Shaping a Minibinder to a Bacterial LEA Type 2 Family Protein

How can a binder grip a surface where exposed hydrophobic side chains lie among bare backbone and positive charges? This site on an LEA type 2 family protein from a Gemmatimonadales bacterium poses that problem. Tryptophan, leucine and valine offer nonpolar surface to bury, glycines leave the main chain open, and nearby arginines need water or a polar partner.

Target sequence: MTRWLRARLLLGLGALGCAGLPGLPENPDIQLSRVVVRGLGVTGGNLDLVLDVRNPNQFDLRGTRLVAGFEVEDTHVGDVTYDNPYTVPRDGVTDVTLPLRFTWSGVGAAFRSLLGAGDIPYTMKGQATLTAVGTTINVPFTRRGRAPISRVRVSPIP

Starting minibinder, 84 residues: MSKKYKIVKELEYKGYLFIVAEDKDENGNKVYLVYIPYDGDKNRPLVYVMITPDDFLLLDSEVAKPFFDFLINAHERRKRKANQ

Folding the sequences together gives this model.
Amino acid sequence: MTRWLRARLLLGLGALGCAGLPGLPENPDIQLSRVVVRGLGVTGGNLDLVLDVRNPNQFDLRGTRLVAGFEVEDTHVGDVTYDNPYTVPRDGVTDVTLPLRFTWSGVGAAFRSLLGAGDIPYTMKGQATLTAVGTTINVPFTRRGRAPISRVRVSPIP
Amino acid sequence: MSKKYKIVKELEYKGYLFIVAEDKDENGNKVYLVYIPYDGDKNRPLVYVMITPDDFLLLDSEVAKPFFDFLINAHERRKRKANQ
Repeated sequence: MTRWLRARLLLGLGALGCAGLPGLPENPDIQLSRVVVRGLGVTGGNLDLVLDVRNPNQFDLRGTRLVAGFEVEDTHVGDVTYDNPYTVPRDGVTDVTLPLRFTWSGVGAAFRSLLGAGDIPYTMKGQATLTAVGTTINVPFTRRGRAPISRVRVSPIP
Repeated sequence: MSKKYKIVKELEYKGYLFIVAEDKDENGNKVYLVYIPYDGDKNRPLVYVMITPDDFLLLDSEVAKPFFDFLINAHERRKRKANQ
């Protein structure tokens, strides 16, 4: 008896009271999918941080600004500001590419070692500014993990 | 073993010899390859960086030291794998 009453009460509390109300935008899921080395030079290099922005909402999100700091093993590599508009379709995903310039003198020895390793342990912190249905939200994010690194040139071993 | 590079400059840093070879990228633009020769063979890089002519002019400056440090680390990492 008690189990059935609790189940019905829980269902009645959570289910139909919110039907038809517009929901607040849910935060997108922002992840670093890969790091692309675009070029290396004598003073530093250029990276592309390819972000995967997933929109769980049933309406489009329009991004207007994205800022991120990028770290490798507790060493700051650089900061990026992305001001180009982008759209994340309802219930969809969009890639956003953040160009990052680094200098050899500005990064730590760990980063200099890891560029040739095939993947890189990272911490990325930032904020995305998004608009949905006339409402602007600011979404902070922090991601930690390992991302693959591509296009470091190596000579074939004979 | 059969590839010959157009070597245009040699540099020494921290006891390593660096070879600079002139080449062209896939669009025909002049570039330079910078590497440490493997096993004393100046035509045998284990890893190289392709740099622009503007970067080439910086190779003798103090600004290039951390870049050479990167190359040393990359060369030694690749060398350890080659010996496995």

At the start, strand 4 of the binder places Val49 against target Leu40 and Ile51 against target Val42, which also meets Asp55 and Leu59 of binder helix 1. Binder helix 2 brings Pro66, Phe67 and Phe70 to target Trp104. All structures and binding effects described here come from computed models of the complex, with nothing measured. Each mutant is built from and compared with the baseline, the best design so far, and every substitution is in the binder.

1. Changing methionine 50 to glutamate leaves predicted affinity about the same. This strand 4 methionine only grazes target Leu40 and Arg153, and the glutamate keeps just the light touch on Leu40. The new carboxylate forms no salt bridge with the arginine, so an opposite charge nearby is no guarantee of pairing. The baseline keeps methionine.

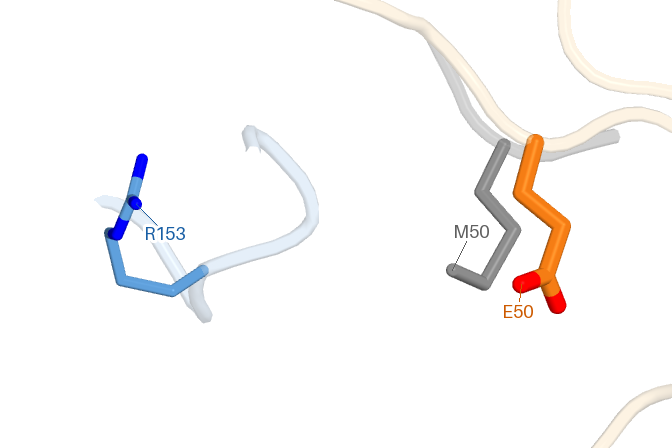
Methionine 50 to glutamate beside target Arg153, with the old side chain in gray, the new one in orange and the target in blue. Only one of the repeated predictions is pictured each time, with dashes for its possible hydrogen bonds; a bond that most other predictions lack is treated as absent in the text.

2. With arginine 77 changed to phenylalanine, the design is predicted to bind better. Both side chains reach from helix 2 to Ala117 in a target loop, so the partner stays the same while the chemistry changes. An uncharged ring probably suits this small nonpolar residue better than a flexible cation does, particularly at a site with arginines of its own. This mutant becomes the baseline.

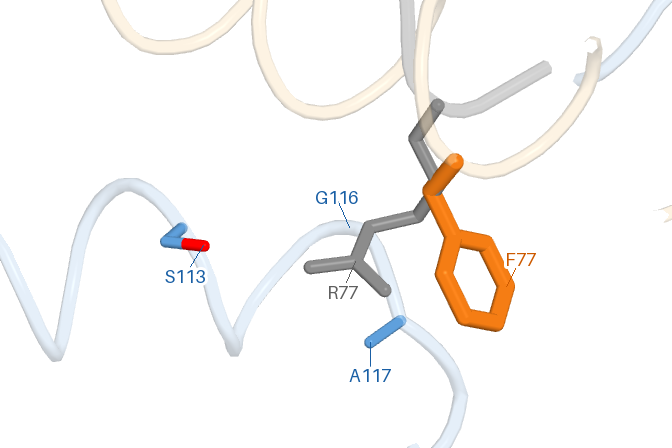
Arginine 77 to phenylalanine, with target Ser113, Gly116 and Ala117.

3. Valine 47 to alanine, together with phenylalanine 77 to histidine, is computed to be roughly neutral. The shortened loop residue 47 loses its contact with target Val154, while His77 still lies against target Ala117 and adds a hydrogen bond to its backbone. Elsewhere, binder Glu26 forms a salt bridge with target Arg153, and binder Val31 meets target Pro156. Gains may offset losses, but the two substitutions cannot be judged separately. Neither is kept.

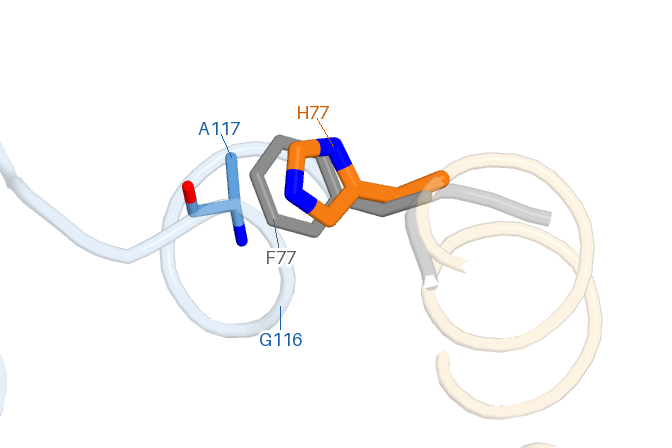
Phenylalanine 77 to histidine, with target Gly116 and Ala117.

4. Combining valine 63 to tryptophan with phenylalanine 67 to tyrosine gives a far poorer predicted binder. In helix 2 of the baseline, Val63 skims target Val42 and Thr43, while Phe67 nestles against target Gly41, Val42 and Trp104. The mutant cannot be placed reliably on the target, so its contacts are unknown. A bulky indole could crowd the target loop, or the added hydroxyl could be buried without a partner. The baseline stands.

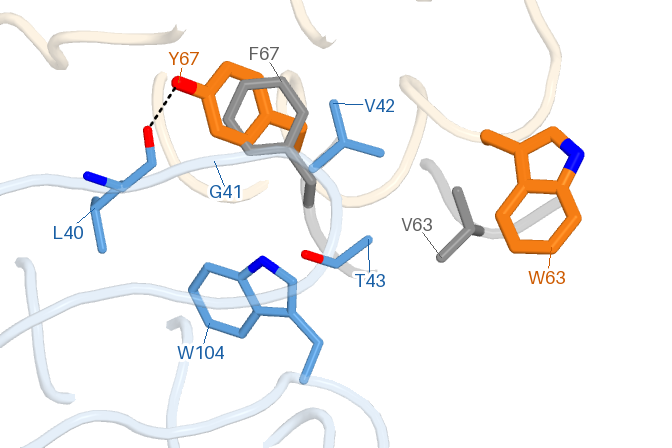
Valine 63 to tryptophan and phenylalanine 67 to tyrosine, with target Leu40 through Thr43 and Trp104.

5. When aspartate 55 goes to tryptophan and alanine 64 to glutamate, predicted affinity falls steeply. Asp55, in helix 1, had rested against target Gly41 and Val42 and hydrogen-bonded to the Val42 backbone, with Ala64 of helix 2 just reaching the same valine. No dependable model of the mutant complex emerges. Added bulk at 55 and a charge beside nonpolar surface at 64 are both plausible causes, and both substitutions are dropped.

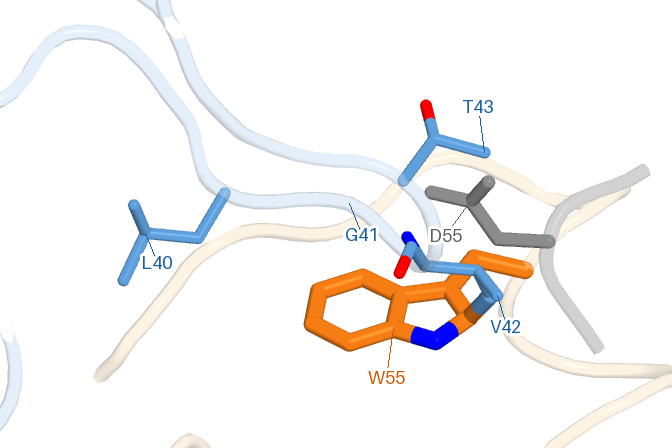
Aspartate 55 to tryptophan, with target Leu40, Gly41, Val42 and Thr43.

6. Proline 66 to glycine makes little difference to predicted binding. The proline ring in helix 2 leans on target Trp104 and Arg112, whereas glycine hardly reaches either. That contact apparently contributes little, a reminder that a residue can sit in an interface without being essential to it. Proline stays in the baseline.

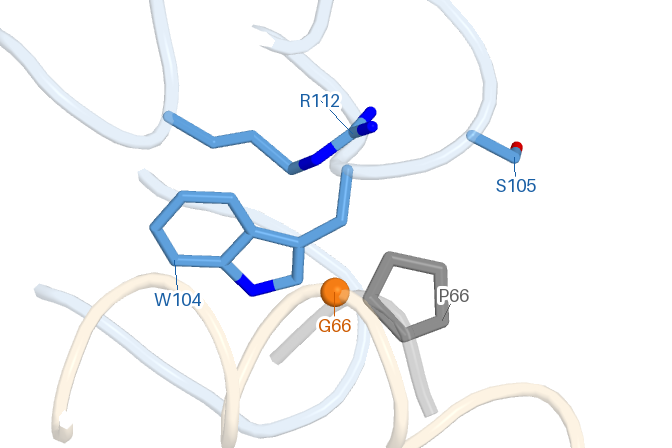
Proline 66 to glycine, with target Trp104, Ser105 and Arg112.

7. Aspartate 54 to serine is paired with phenylalanine 70 to tyrosine, and predicted affinity rises. Residue 54, in helix 1, has no lasting contact with the target in either form. Tyr70 sits against target Leu40, Trp104, Leu115 and Gly116, just as phenylalanine did, so the contacts do not explain the gain. The hydroxyl might suit the polar rim of this patch, or removing the charge at 54 might help indirectly. Both substitutions enter the baseline.

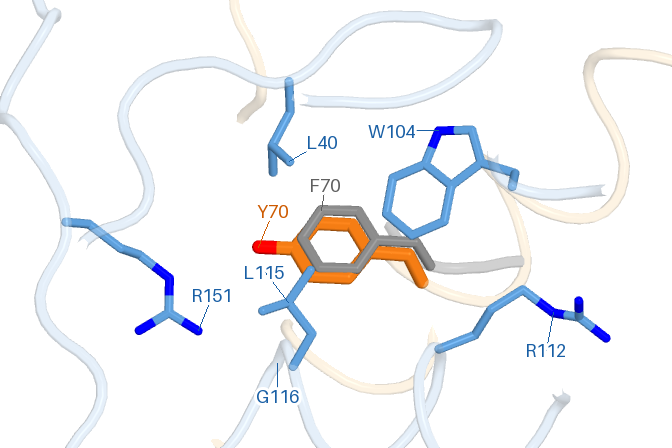
Phenylalanine 70 to tyrosine, with target Leu40, Trp104, Arg112, Leu115, Gly116 and Arg151.

8. The mutant carrying aspartate 55 to serine is predicted to bind about as well as the baseline. Serine stays against target Val42 but gives up the hydrogen bond to its backbone and the contact with target Gly41. The binder settles differently, so that its Ser55 hydrogen-bonds to the backbone of target Ile157 and its Thr52 meets target Pro156 and Ile157. The exchange appears to be even, and it is not carried forward.

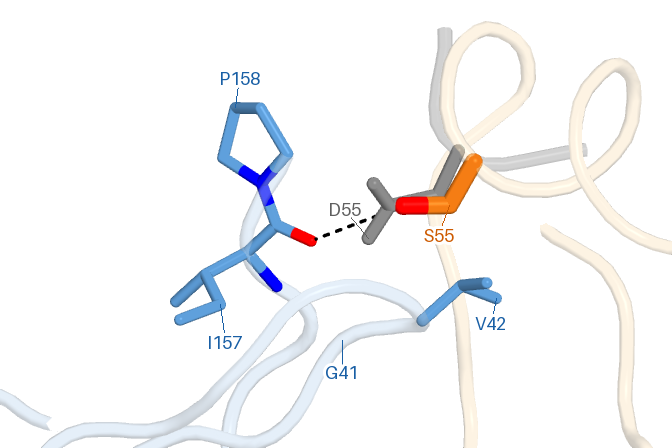
Aspartate 55 to serine, with target Gly41, Val42, Ile157 and Pro158.

9. Alanine 74 to lysine is computed to be strongly unfavorable. The small helix 2 alanine only brushes target Gly116, but lysine brings a positive charge close to target Arg151. Its neighbors are disturbed too: binder Tyr70 loses target Gly116, binder Phe77 loses target Ala117, and binder Asn73 trades packing against target Ser113 for a hydrogen bond. Repulsion, perhaps compounded by bulk, seems to unseat this stretch of helix. Alanine is retained.

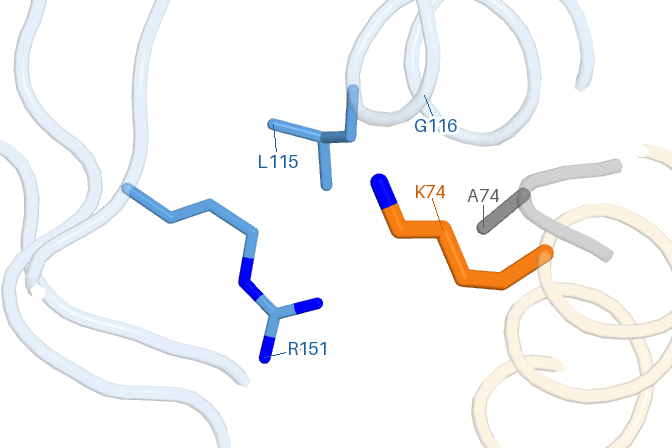
Alanine 74 to lysine, with target Leu115, Gly116 and Arg151.

10. With isoleucine 51 changed to methionine and tyrosine 70 to alanine, the design is predicted to bind far worse. Met51, in strand 4, reaches target Gly41 as well as Val42. Ala70 touches target Trp104 and Phe111 but abandons Leu40, Leu115 and Gly116. As the binder moves, its Pro66 and Ala74 find target Ser105 and Leu115, respectively, while the losses include the hydrogen bond from binder Asp55 to target Val42. Removal of the ring is a likely cause, although methionine may contribute. The baseline is unchanged.

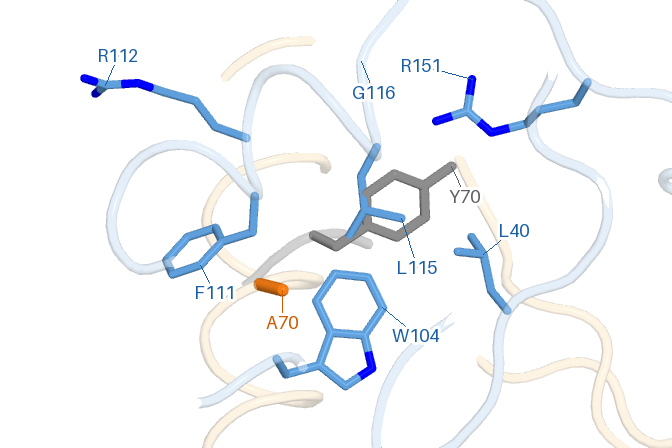
Tyrosine 70 to alanine, with target residues including Leu40, Trp104, Phe111, Leu115 and Gly116.

11. Tyrosine 48 to serine, combined with isoleucine 51 to proline, sharply lowers predicted affinity. Loop residue Tyr48 had lain against target Ser155, and Ile51 against target Val42. Their replacements make only glancing contact there, and binder Asn73 also parts from target Ser113. Proline lacks an amide hydrogen and restricts the backbone, so it may distort strand 4, though losing the tyrosine ring could matter as well. The pair is discarded.

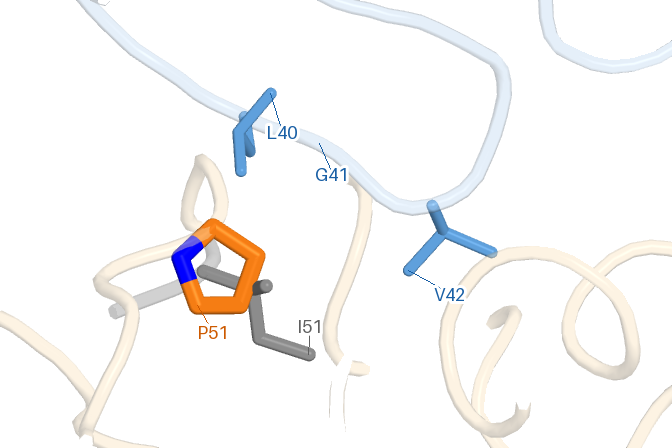
Isoleucine 51 to proline, with target Leu40, Gly41 and Val42.

12. The mutant with isoleucine 51 to valine and tyrosine 70 to arginine is a much poorer predicted binder. Its position on the target is too uncertain for contacts to be read. Valine removes only a methyl group from the side chain that met target Val42, whereas arginine puts a charge where a ring lay among target Leu40, Trp104 and Leu115. Chemistry makes arginine the stronger suspect, but this mutant cannot prove it. Neither substitution is adopted.

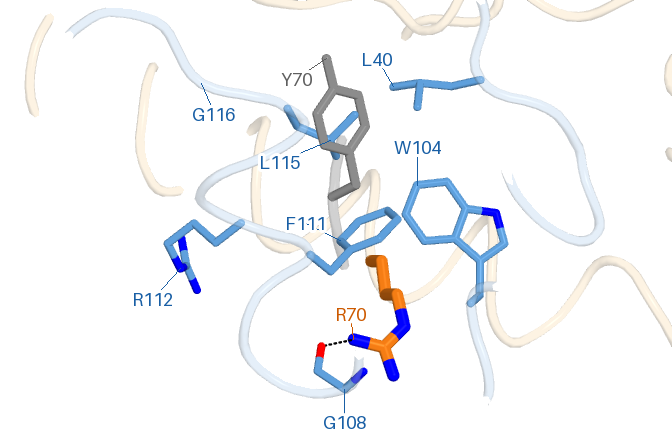
Tyrosine 70 to arginine, with target residues including Leu40, Trp104, Arg112 and Leu115.

13. Phenylalanine 18 to isoleucine, together with aspartate 55 to serine, is computed to be favorable. Residue 18, in strand 2, makes no persistent target contact before or after. Ser55 keeps touching target Val42 without the backbone hydrogen bond, and the binder again shifts, bringing its Thr52 onto target Pro156 and Ile157 while its Leu59 leaves Val42. Since serine alone is neutral on the same baseline in mutant 8, the gain appears to require Ile18, alone or in concert with Ser55, perhaps through altered packing within the binder. This pair defines the new baseline.

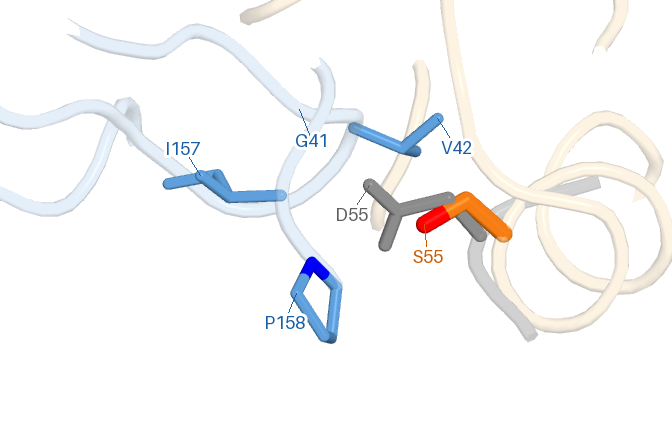
Aspartate 55 to serine, shown with target Gly41, Val42, Ile157 and Pro158.

14. On this baseline, proline 66 to glycine leaves predicted affinity essentially level. Proline's contacts with target Trp104, Ser105 and Arg112 dwindle to faint touches on Trp104 and Arg112, while binder Tyr70 gains a hydrogen bond to target Arg151. That bond may compensate in part, but the agreement with mutant 6 suggests that the proline ring is dispensable. With no advantage to glycine, the baseline holds.

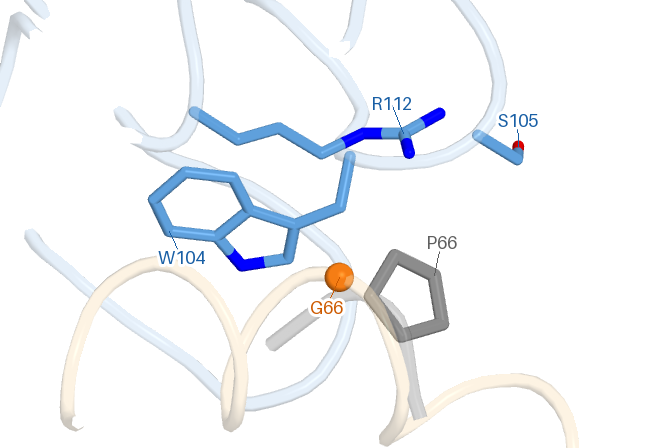
Proline 66 to glycine, shown with target Trp104, Ser105 and Arg112.

15. After aspartate 69 is changed to methionine, predicted affinity falls. Either side chain on helix 2 only just reaches target Arg112. Farther away, binder Leu58 loses target Val42 and binder Phe77 loses target Gly118, although binder Ser55 gains a hydrogen bond to the backbone of target Ile157. The local contacts explain little, but aspartate may attract the arginine even without a salt bridge. Asp69 remains.

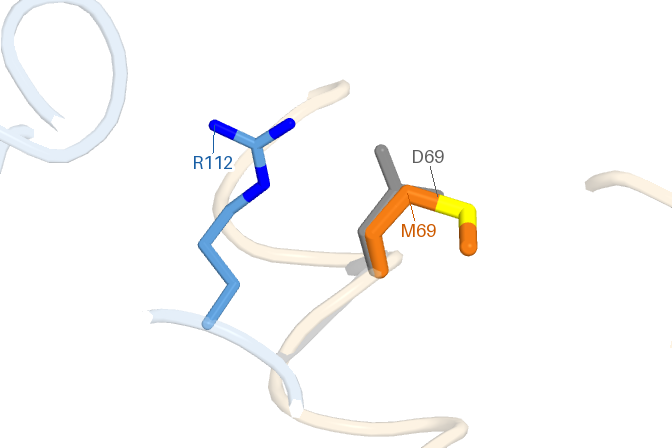
Aspartate 69 to methionine, with target Arg112.

16. Tyrosine 70 to valine yields a design predicted to bind much worse. The ring had spanned target Leu40, Trp104, Leu115 and Gly116, and valine reaches only Trp104. Binder Pro66, Phe67 and Asn73 lose target Arg112, Gly41 and Ser113, respectively, while binder Phe77 picks up Arg112. This lone substitution isolates the importance of position 70: a short, branched side chain apparently cannot cover the patch or keep the helix seated. The baseline keeps tyrosine.

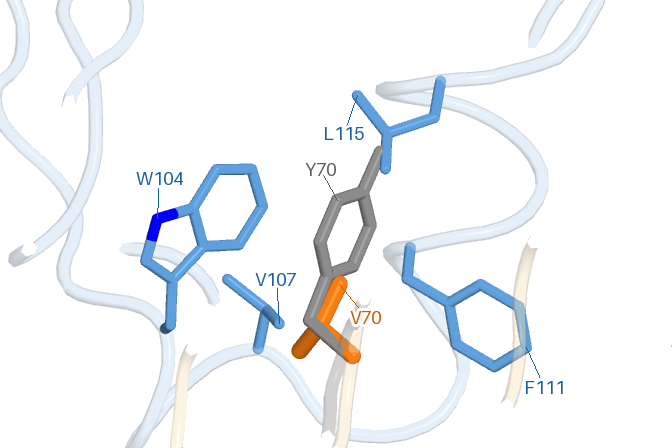
Tyrosine 70 to valine, with the old binder overlaid on the new pose and target Trp104, Val107, Phe111 and Leu115 drawn.

17. Valine 49 to leucine, joined with tyrosine 70 to leucine, is computed to be highly unfavorable. Both original residues touch target Leu40, one from strand 4 and the other from helix 2, and the mutant has no trustworthy bound arrangement. Both replacements are nonpolar, which suggests that shape matters here as well as hydrophobicity. Leucine may lack the breadth of a ring at 70 or crowd the interface at 49. The baseline again stands.

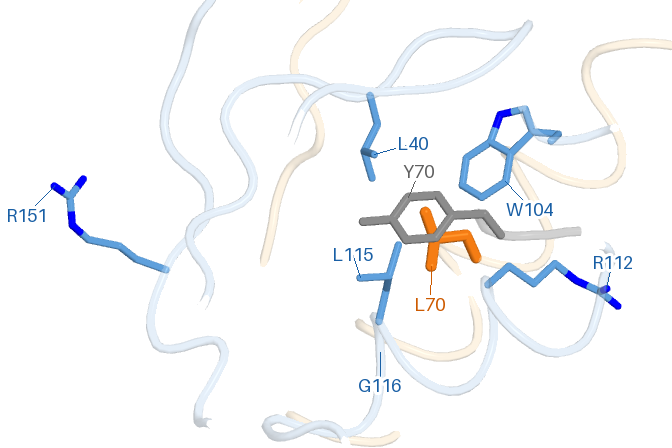
Tyrosine 70 to leucine, with target Leu40, Trp104, Arg112, Leu115, Gly116 and Arg151.

The best design overall is mutant 13, which has a confidently modelled interface and is predicted to bind far better than the starting design. It carries phenylalanine 18 to isoleucine, aspartate 54 to serine, aspartate 55 to serine, phenylalanine 70 to tyrosine and arginine 77 to phenylalanine.

Final sequence: MSKKYKIVKELEYKGYLIIVAEDKDENGNKVYLVYIPYDGDKNRPLVYVMITPSSFLLLDSEVAKPFFDYLINAHEFRKRKANQ

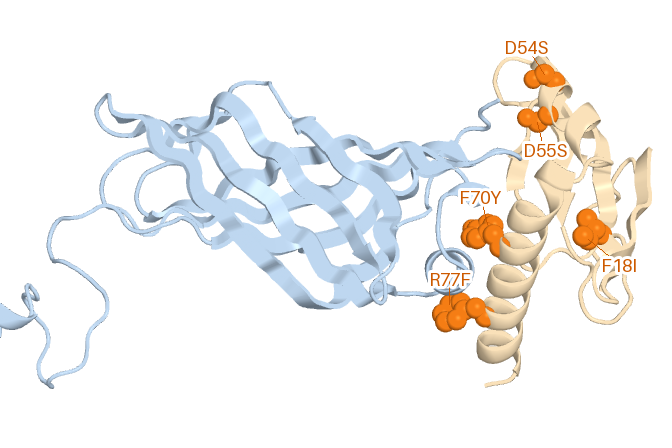
The final complex, with the target in pale blue, the binder in pale orange and the side chains that differ from the start as orange spheres.

For this target, the predictions favor an aromatic face on binder helix 2. The clearest preference is for a broad ring at position 70, tyrosine or phenylalanine, spanning target Leu40, Trp104, Leu115 and Gly116. Binder Phe67 bridges target Val42 and Trp104, and at position 77 phenylalanine is favored over arginine beside target Ala117. On the same helix, the models prefer alanine to lysine at 74 and aspartate to methionine at 69, while 66 accepts proline or glycine.

Beside that helix, the favored design covers target Leu40 with binder Val49, surrounds target Val42 with binder Ile51, Leu58 and a small residue at 55, and lays binder Met50 and Thr52 against target Pro156. Positions outside the interface, such as binder residue 18, can also affect predicted affinity. The predictions argue most directly against shrinking binder residue 70 and against placing a positive charge near target Arg151. Less certainly, because the evidence comes from paired substitutions, they also disfavor proline in binder strand 4 and added bulk or charge around target Val42.